Side-chain requirements for a nanobody against a Penaeus putative polyubiquitin

A site where a β-strand runs beside a helix poses a mixed chemical problem. The strand's backbone offers hydrogen bonds that demand precise geometry, nonpolar side chains call for a complementary shape, and nearby charged groups are costly to remove from water. Such a surface was the site examined on putative polyubiquitin isoform X2 from Penaeus, whose sequence here may represent a single domain.

Target sequence: MLNGKRLAIEVKPEETVEDLKAIIHEKEGILIEQQRLYHDKKLLSNEQTLASYSLASETVLDFKLFLRGGGTAMFFLSVIMPSTKVIQTVVDGGTTIGDVMKALQNIDRSVRTSNHRMMKAGTAMDNNKTLEDYGIMSESVLRVERVESTCSCL

Starting nanobody (VHH): QVQLQESGGGLVQAGGSLRLSCAASEHIFRSYSLGWFRQAPGKEREFVAAILWSSGSTYYADSVKGRFTISRDNAKRTQYLQMSSLKPEDTAVYYCAAFDFDVILLNSEGYAYWGQGTQVTVSS

In silico complex, binder last:
Amino acid sequence: MLNGKRLAIEVKPEETVEDLKAIIHEKEGILIEQQRLYHDKKLLSNEQTLASYSLASETVLDFKLFLRGGGTAMFFLSVIMPSTKVIQTVVDGGTTIGDVMKALQNIDRSVRTSNHRMMKAGTAMDNNKTLEDYGIMSESVLRVERVESTCSCL
Amino acid sequence: QVQLQESGGGLVQAGGSLRLSCAASEHIFRSYSLGWFRQAPGKEREFVAAILWSSGSTYYADSVKGRFTISRDNAKRTQYLQMSSLKPEDTAVYYCAAFDFDVILLNSEGYAYWGQGTQVTVSS
């Protein structure tokens, strides 16, 4: 339901929620990160397949547009790297931890999600969460730390 | 192959205006964010402005905010930096940059795709 409009989209059960959002982007021009899809008031995760939610044929999903505070100002996020170097970024509350980690990898290729995490109060942050999910909505400082890998290096 | 080509630099009087252009290859305009840096003699390359591909959001350095405007023309595969109310301290080589992440880095070292630069000189 987009501006009272209903869209009929054909998808396979093995396609992900992100794949569905990509189709919506192609049809309506709405960016994937601005889309929120709900079933029974539960937010659908981008990485999950449609089959994992057991959605029936012709299921109606609720679509909501995520707006970044109606033009909410961007802010500085300073990141202290394991090398102690400070990297300044400009972000907003809708920026994910993973987005920041990807940008940091362009500065230091050794910083990988397999063995590094963004840290808040000694706890590793989830790369799929946004800054505002962690209450970060204004100028802040975070640290990237090496974490013990549960390495699948068999 | 990422190819960026700046143009539009030159000599201008203080208070004047200039529009810089950055032409990019087609695949850059389909999937990359674009930005501008500048480097004055004897100084490090500094961030000027950027426009994110994913959101269309723009960000400006405080020194140029309100005087410079970044925009894109996808049909011409060109981004523009409209500079107004120019000051002598705006004198620099201006570089176009492209990046494939959705965060603005103020540090130039995180960028791999650069143009050759175009000289802007603002006389008093």

Residues were numbered sequentially along each chain rather than by an antibody convention, and each round was compared with the best design so far. All structures and effects on binding came from a structure prediction model, and none from laboratory measurement.

(1) The first round changed glycine 110 to leucine in CDR3, the binder's third complementarity-determining loop, where glycine had only grazed target Asn106 and Ile107. Predicted affinity was far lower, and the starting design was retained. The variant could not be placed reliably, possibly because a bulky side chain did not fit so near the helix.

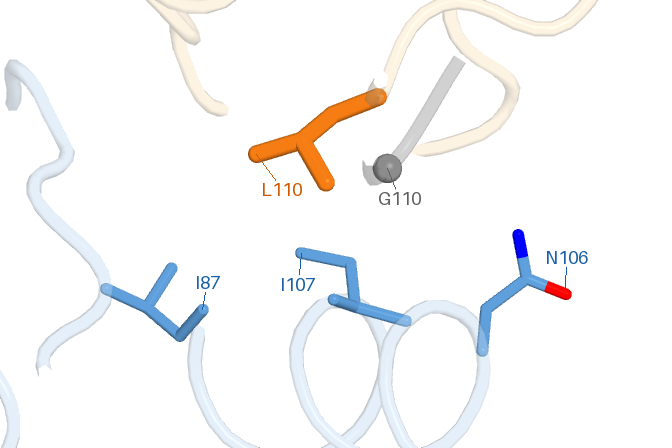
Glycine 110 to leucine, with the old residue in gray, the new side chain in orange and target Ile87, Asn106 and Ile107 in blue. Here and below, any dashes link polar atoms that lie close in one sampled model; the text goes by what most predictions agree on, which may be fewer bonds.

(2) In CDR2, serine 55 to aspartate altered a residue in marginal contact with target Leu31 and Glu33. The mutation was predicted to weaken binding greatly. No dependable pose emerged, although repulsion between the new carboxylate and target Glu33 was a plausible cause.

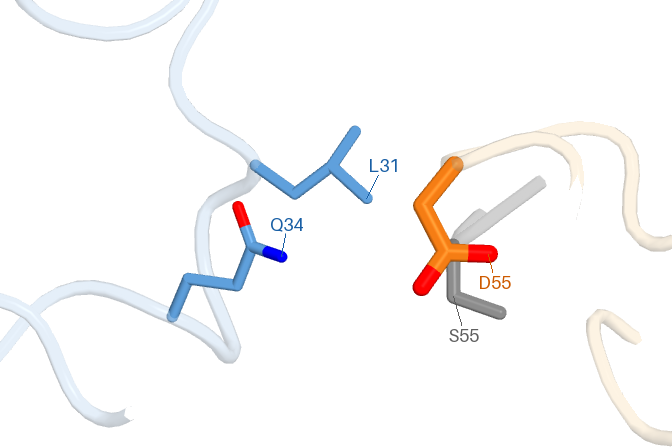
Serine 55 to aspartate, overlaid on the earlier pose near target Leu31 and Gln34.

(3) Leucine 106 to asparagine replaced a CDR3 residue that lay against target Phe76 and Val90 and shared a backbone hydrogen bond with target Gln88. This was expected to reduce affinity sharply. The binding arrangement became uncertain, suggesting that a polar amide substituted poorly for leucine on this nonpolar patch.

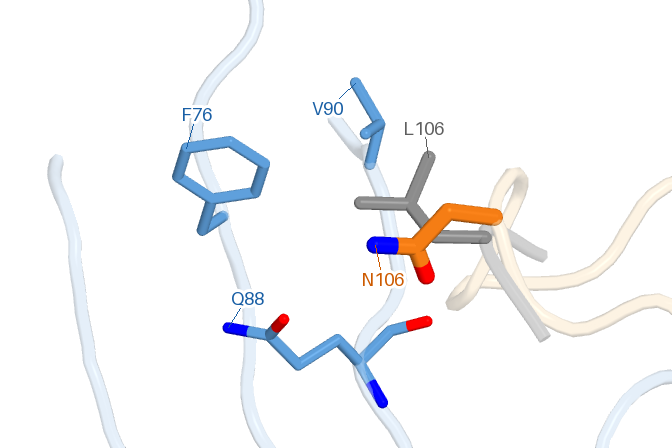
Leucine 106 to asparagine, overlaid on the earlier pose with target Phe76, Gln88 and Val90.

(4) Isoleucine 104 to threonine changed a CDR3 residue that met target Val90 through both packing and a backbone hydrogen bond. The mutation was predicted to be severely damaging, and no convincing complex was obtained. Threonine preserved the β-branch but was smaller and more polar, so lost hydrophobic surface probably mattered.

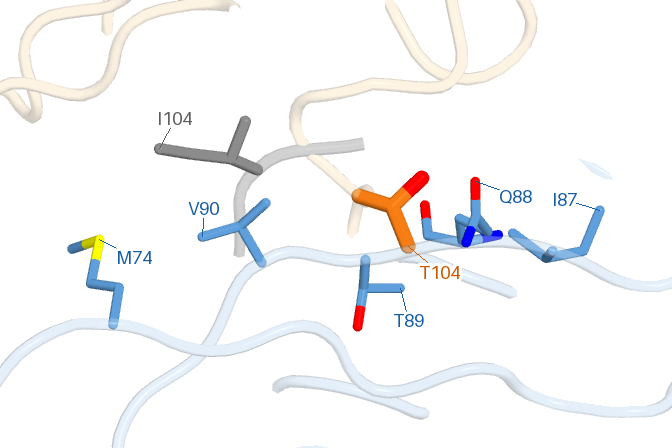
Isoleucine 104 to threonine, overlaid on the earlier pose with target Met74 and Ile87 through Val90.

(5) Leucine 106 to glycine removed the binder side chain resting on target Phe76 and Val90. Predicted affinity fell steeply, and the starting design remained the best so far. No reliable pose was found. Glycine could in principle still pair with target Gln88, so lost packing and added flexibility were the likelier causes.

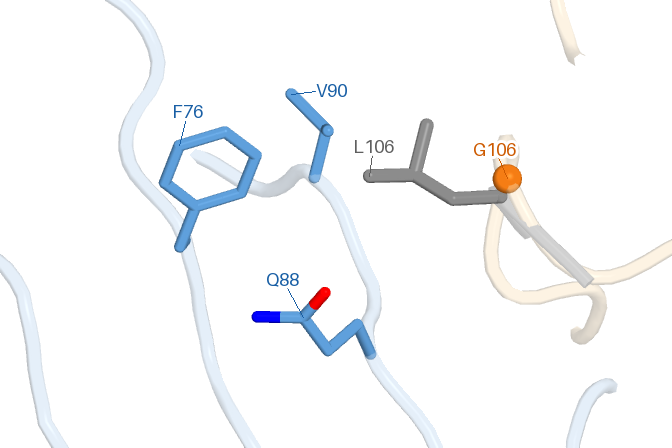
Leucine 106 to glycine, overlaid on the earlier pose with target Phe76, Gln88 and Val90.

(6) Tyrosine 59 to alanine shortened a CDR2 side chain that touched target Met74 and Val90. The mutation was expected to enhance affinity and was carried forward. Alanine kept only the Val90 contact, and the binder shifted: its Ser57, Leu106 and Asn107 gained packing with target Met74, Thr89 and Ile87, respectively. Binder Asp100 and Phe101 lost contacts with target Lys102, as did Leu106 with target Val90. Removing the ring may have let the loops settle more favorably overall.

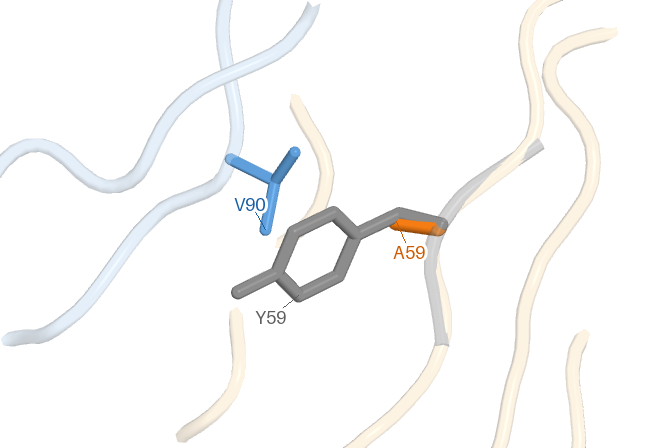
Tyrosine 59 to alanine beside target Val90, with the previous binder overlaid on the new pose.

(7) Valine 103 to phenylalanine enlarged a CDR3 residue lodged between target strand residues Thr89 and Val91 and helix residues Asp99, Val100 and Ala103. Predicted affinity was higher, and the double mutant became the best design so far. In a shifted pose, the ring kept all these partners except Asp99, probably filling the groove more completely. Binder Leu52, Phe99 and Phe101 gained contacts with target Met74, Ala103 and Asp99, respectively, while binder Phe101 left target Asn106 and binder Leu105 left target Ala103.

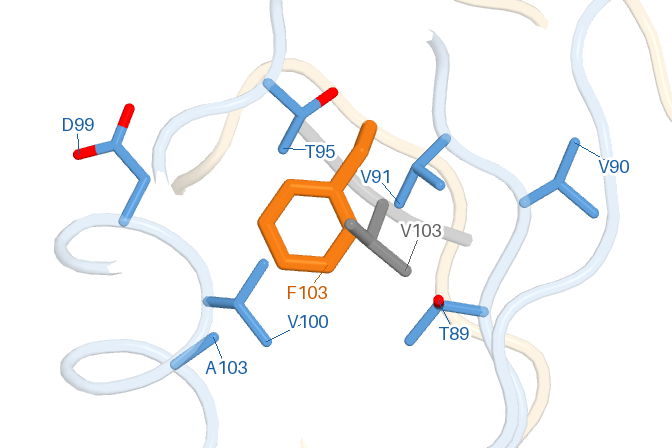
Valine 103 to phenylalanine among target Thr89, Val91, Asp99, Val100 and Ala103, with the previous binder overlaid on the new pose.

(8) Phenylalanine 103 to serine withdrew that ring from target Thr89, Val91, Val100 and Ala103. Binding was predicted to weaken markedly, and the variant had no well-defined placement. A small hydroxyl side chain presumably left the groove unfilled, consistent with the predicted order of phenylalanine, then valine, then serine.

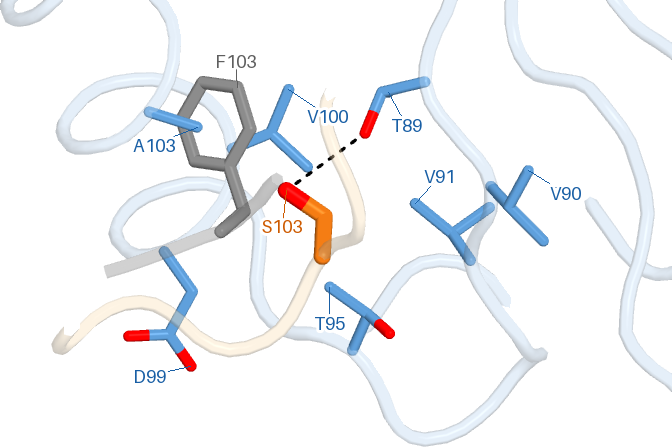
Phenylalanine 103 to serine among target Thr89, Val91, Val100 and Ala103.

(9) Phenylalanine 29 to serine affected a CDR1 residue with no persistent target contact. It was predicted to be tolerated, with essentially unchanged affinity, and was not adopted. Serine likewise made no lasting contact, which probably explained the indifference, although the pose moved and binder Asp102 parted from target Leu43.

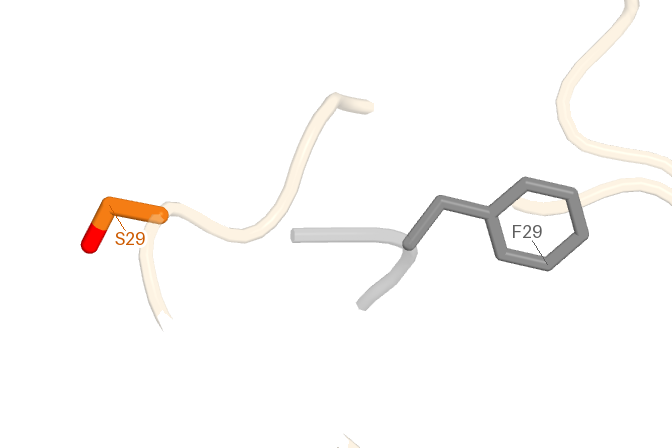
Phenylalanine 29 to serine, with the previous binder overlaid on the new pose and no target residue near enough to draw.

(10) Isoleucine 104 to phenylalanine revisited the binder's partner for target Val90. Predicted affinity was much lower. The backbone hydrogen bond survived in a shifted pose, but packing on Val90 disappeared, while binder Leu106 gained contact with target Phe76. Together with the threonine result, this suggested a need for isoleucine's shape as well as its hydrophobicity.

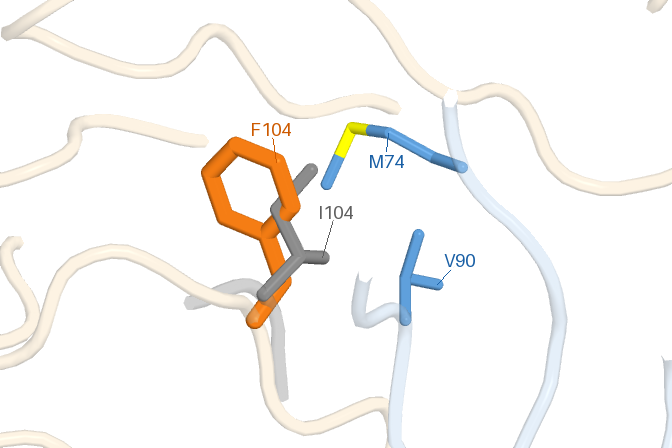
Isoleucine 104 to phenylalanine beside target Met74 and Val90.

(11) Leucine 105 to histidine replaced a CDR3 side chain that leaned on Ile107 of the target helix. This round was expected to reduce affinity substantially. No trustworthy pose resulted, but the flat, polar imidazole was probably a poor match for an aliphatic neighbor.

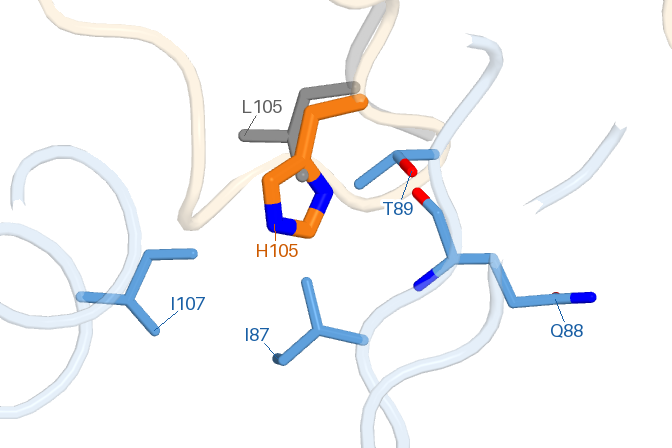
Leucine 105 to histidine, overlaid on the earlier pose with target Ile87, Gln88, Thr89 and Ile107.

(12) Serine 57 to arginine lengthened a CDR2 residue touching target Met74. Predicted affinity stayed about the same, so serine was kept. In an altered pose, arginine retained that contact, hydrogen-bonded to the backbone of target Thr72 and formed a salt bridge with target Asp92. The costs of desolvating and ordering arginine, along with lost packing between binder Leu52 and target Met74, may have offset these additions.

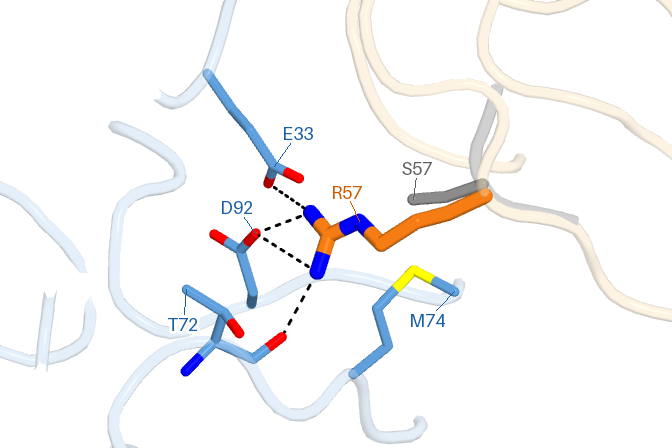
Serine 57 to arginine near target Glu33, Thr72, Met74 and Asp92, with the previous binder overlaid on the new pose.

(13) Phenylalanine 101 to glutamine exchanged a CDR3 ring that covered target helix residues Asp99, Lys102 and Ala103. The mutation was predicted to weaken binding. Glutamine reached only Asp99, suggesting that the broad ring had provided useful packing against the alanine and the hydrocarbon part of the lysine.

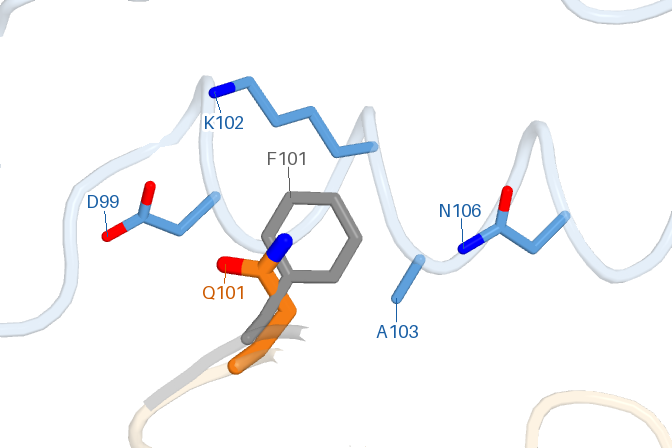
Phenylalanine 101 to glutamine beside target Asp99, Lys102, Ala103 and Asn106.

(14) Phenylalanine 101 to glutamate put a negative charge where the same ring had met target Asp99, Lys102 and Ala103. A large reduction in affinity was predicted. Glutamate held no stable contact, and as the pose shifted, binder Ser57, Asp102 and Phe103 separated from target Met74, Leu43 and Ala103, respectively. Repulsion from target Asp99 may have compounded the packing loss seen with glutamine.

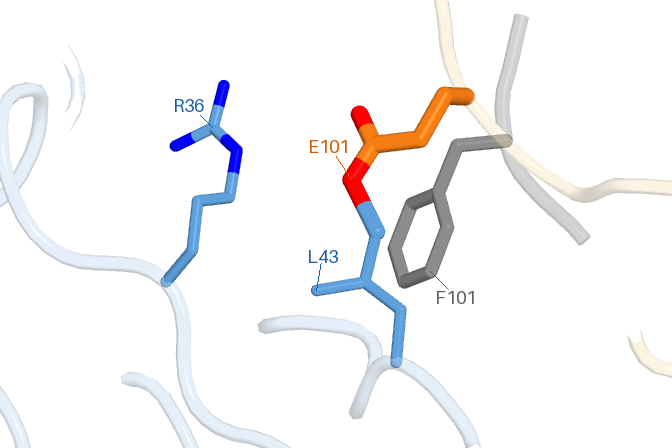
Phenylalanine 101 to glutamate with target Arg36 and Leu43, the previous binder being overlaid on the new pose.

(15) Serine 57 to tryptophan introduced a large ring at the CDR2 contact with target Met74. Predicted affinity was lower. Tryptophan touched both target Met74 and Val90, but the binder moved and its Asp102 lost target Leu43. Since arginine had been tolerated, the indole's rigid shape seemed a likelier difficulty than size alone, though the contacts did not settle this.

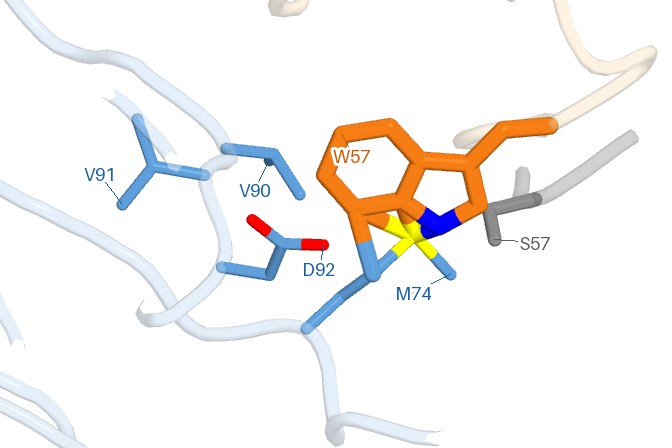
Serine 57 to tryptophan beside target Met74, Val90, Val91 and Asp92.

(16) Asparagine 107 to tryptophan changed a CDR3 residue that hydrogen-bonded to the backbone of target Val86 and Gln88 and rested on target Ile87. It was predicted to be highly damaging. Tryptophan contacted target Lys85, Ile87 and Ile107 and kept the Gln88 bond, but lost that to Val86. Binder Phe99, Phe101 and Asp102 each lost packing, and Asp102 approached the like-charged target Asp99. Bulk had apparently disturbed the loop, despite added packing by binder Leu106.

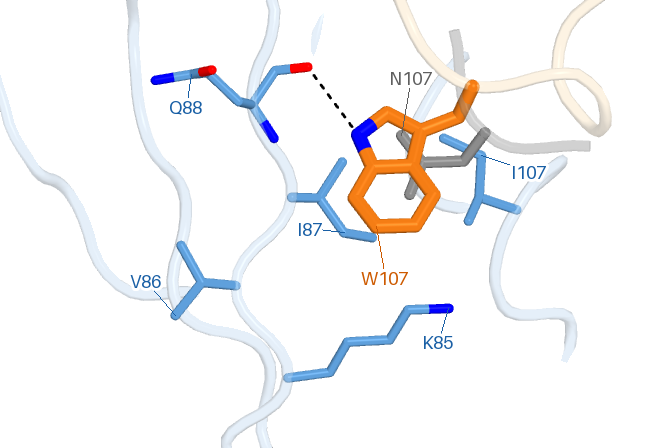
Asparagine 107 to tryptophan beside target Lys85, Val86, Ile87, Gln88 and Ile107.

(17) Asparagine 107 to isoleucine offered a more compact hydrophobe in place of the binder's link to target Val86, Ile87 and Gln88. This was expected to reduce affinity. In a shifted pose, isoleucine lay against target Ile87 and Ile107 but made neither hydrogen bond. Both substitutions suggested that extra packing could not replace asparagine's polar fit, with tryptophan paying a further penalty for size.

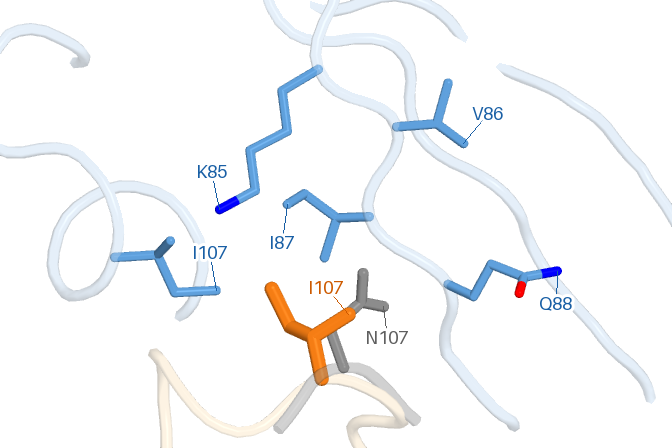
Asparagine 107 to isoleucine beside target Lys85, Val86, Ile87, Gln88 and Ile107.

(18) Glutamate 109 to methionine neutralized the CDR3 residue that formed a salt bridge with target Lys85. Weaker binding was predicted. Methionine packed against target Lys85 and Ile107, and binder Leu106 reached target Phe76, but these contacts apparently did not repay the loss of the charge pair.

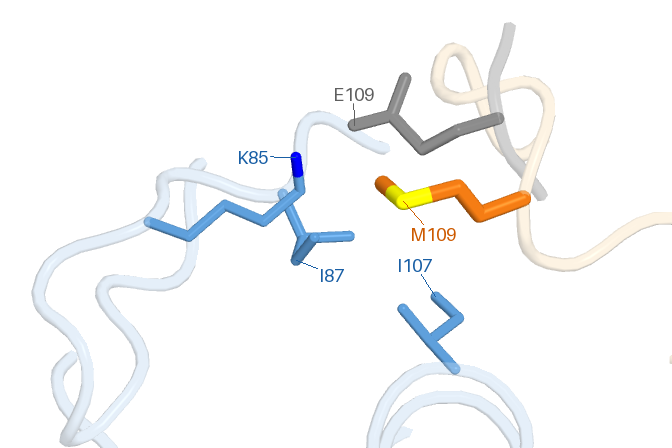
Glutamate 109 to methionine beside target Lys85, Ile87 and Ile107.

The best design overall was that of round 7, combining tyrosine 59 to alanine with valine 103 to phenylalanine. Its predicted affinity was far higher than that of the starting nanobody, and its interface was modelled with confidence.

Final sequence: QVQLQESGGGLVQAGGSLRLSCAASEHIFRSYSLGWFRQAPGKEREFVAAILWSSGSTAYADSVKGRFTISRDNAKRTQYLQMSSLKPEDTAVYYCAAFDFDFILLNSEGYAYWGQGTQVTVSS

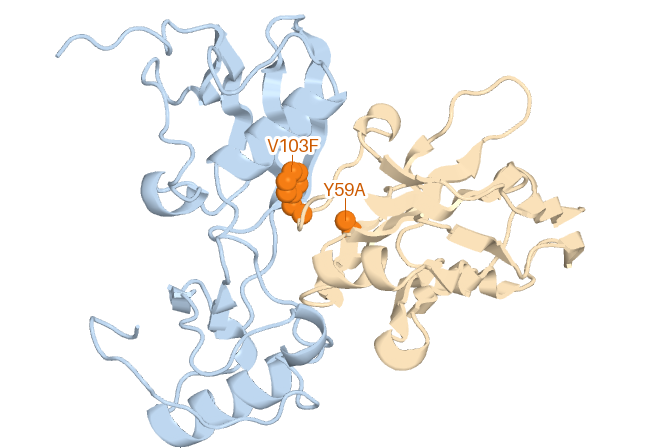
The whole final complex, with the target in pale blue, the binder in pale orange and the side chains that differ from the start as orange spheres.

Taken together, the predictions favored an interface carried by CDR3, which paired with the target strand while covering the adjacent helix. Binder Ile104 and Leu106 supplied backbone hydrogen bonds to target Val90 and Gln88, and branched aliphatic side chains were preferred at these positions and at Leu105. Phenylalanine was favored at binder position 103, between strand and helix, and at 101, over the helix surface. Polar residues were preferred where they had specific partners: binder Asn107 for the target backbone and Glu109 for target Lys85. Elsewhere in the binder, the predictions favored small residues, alanine at 59 and glycine at 110, and accepted serine or arginine at 57. Binder Trp53, Ser54, Arg72 and Asn74 also engaged the target loop spanning Ser45 to Gln48, but their contribution was untested.

The predictions disfavored polar replacements at binder positions 101 and 103 to 106, glycine at 106, negative charge at 55 or 101, large rings at 57, 104 or 107, and the exchange of matched polar contacts for hydrophobic ones. Among the mutations tried, added bulk was expected to enhance affinity only at position 103, where a largely nonpolar groove could receive it.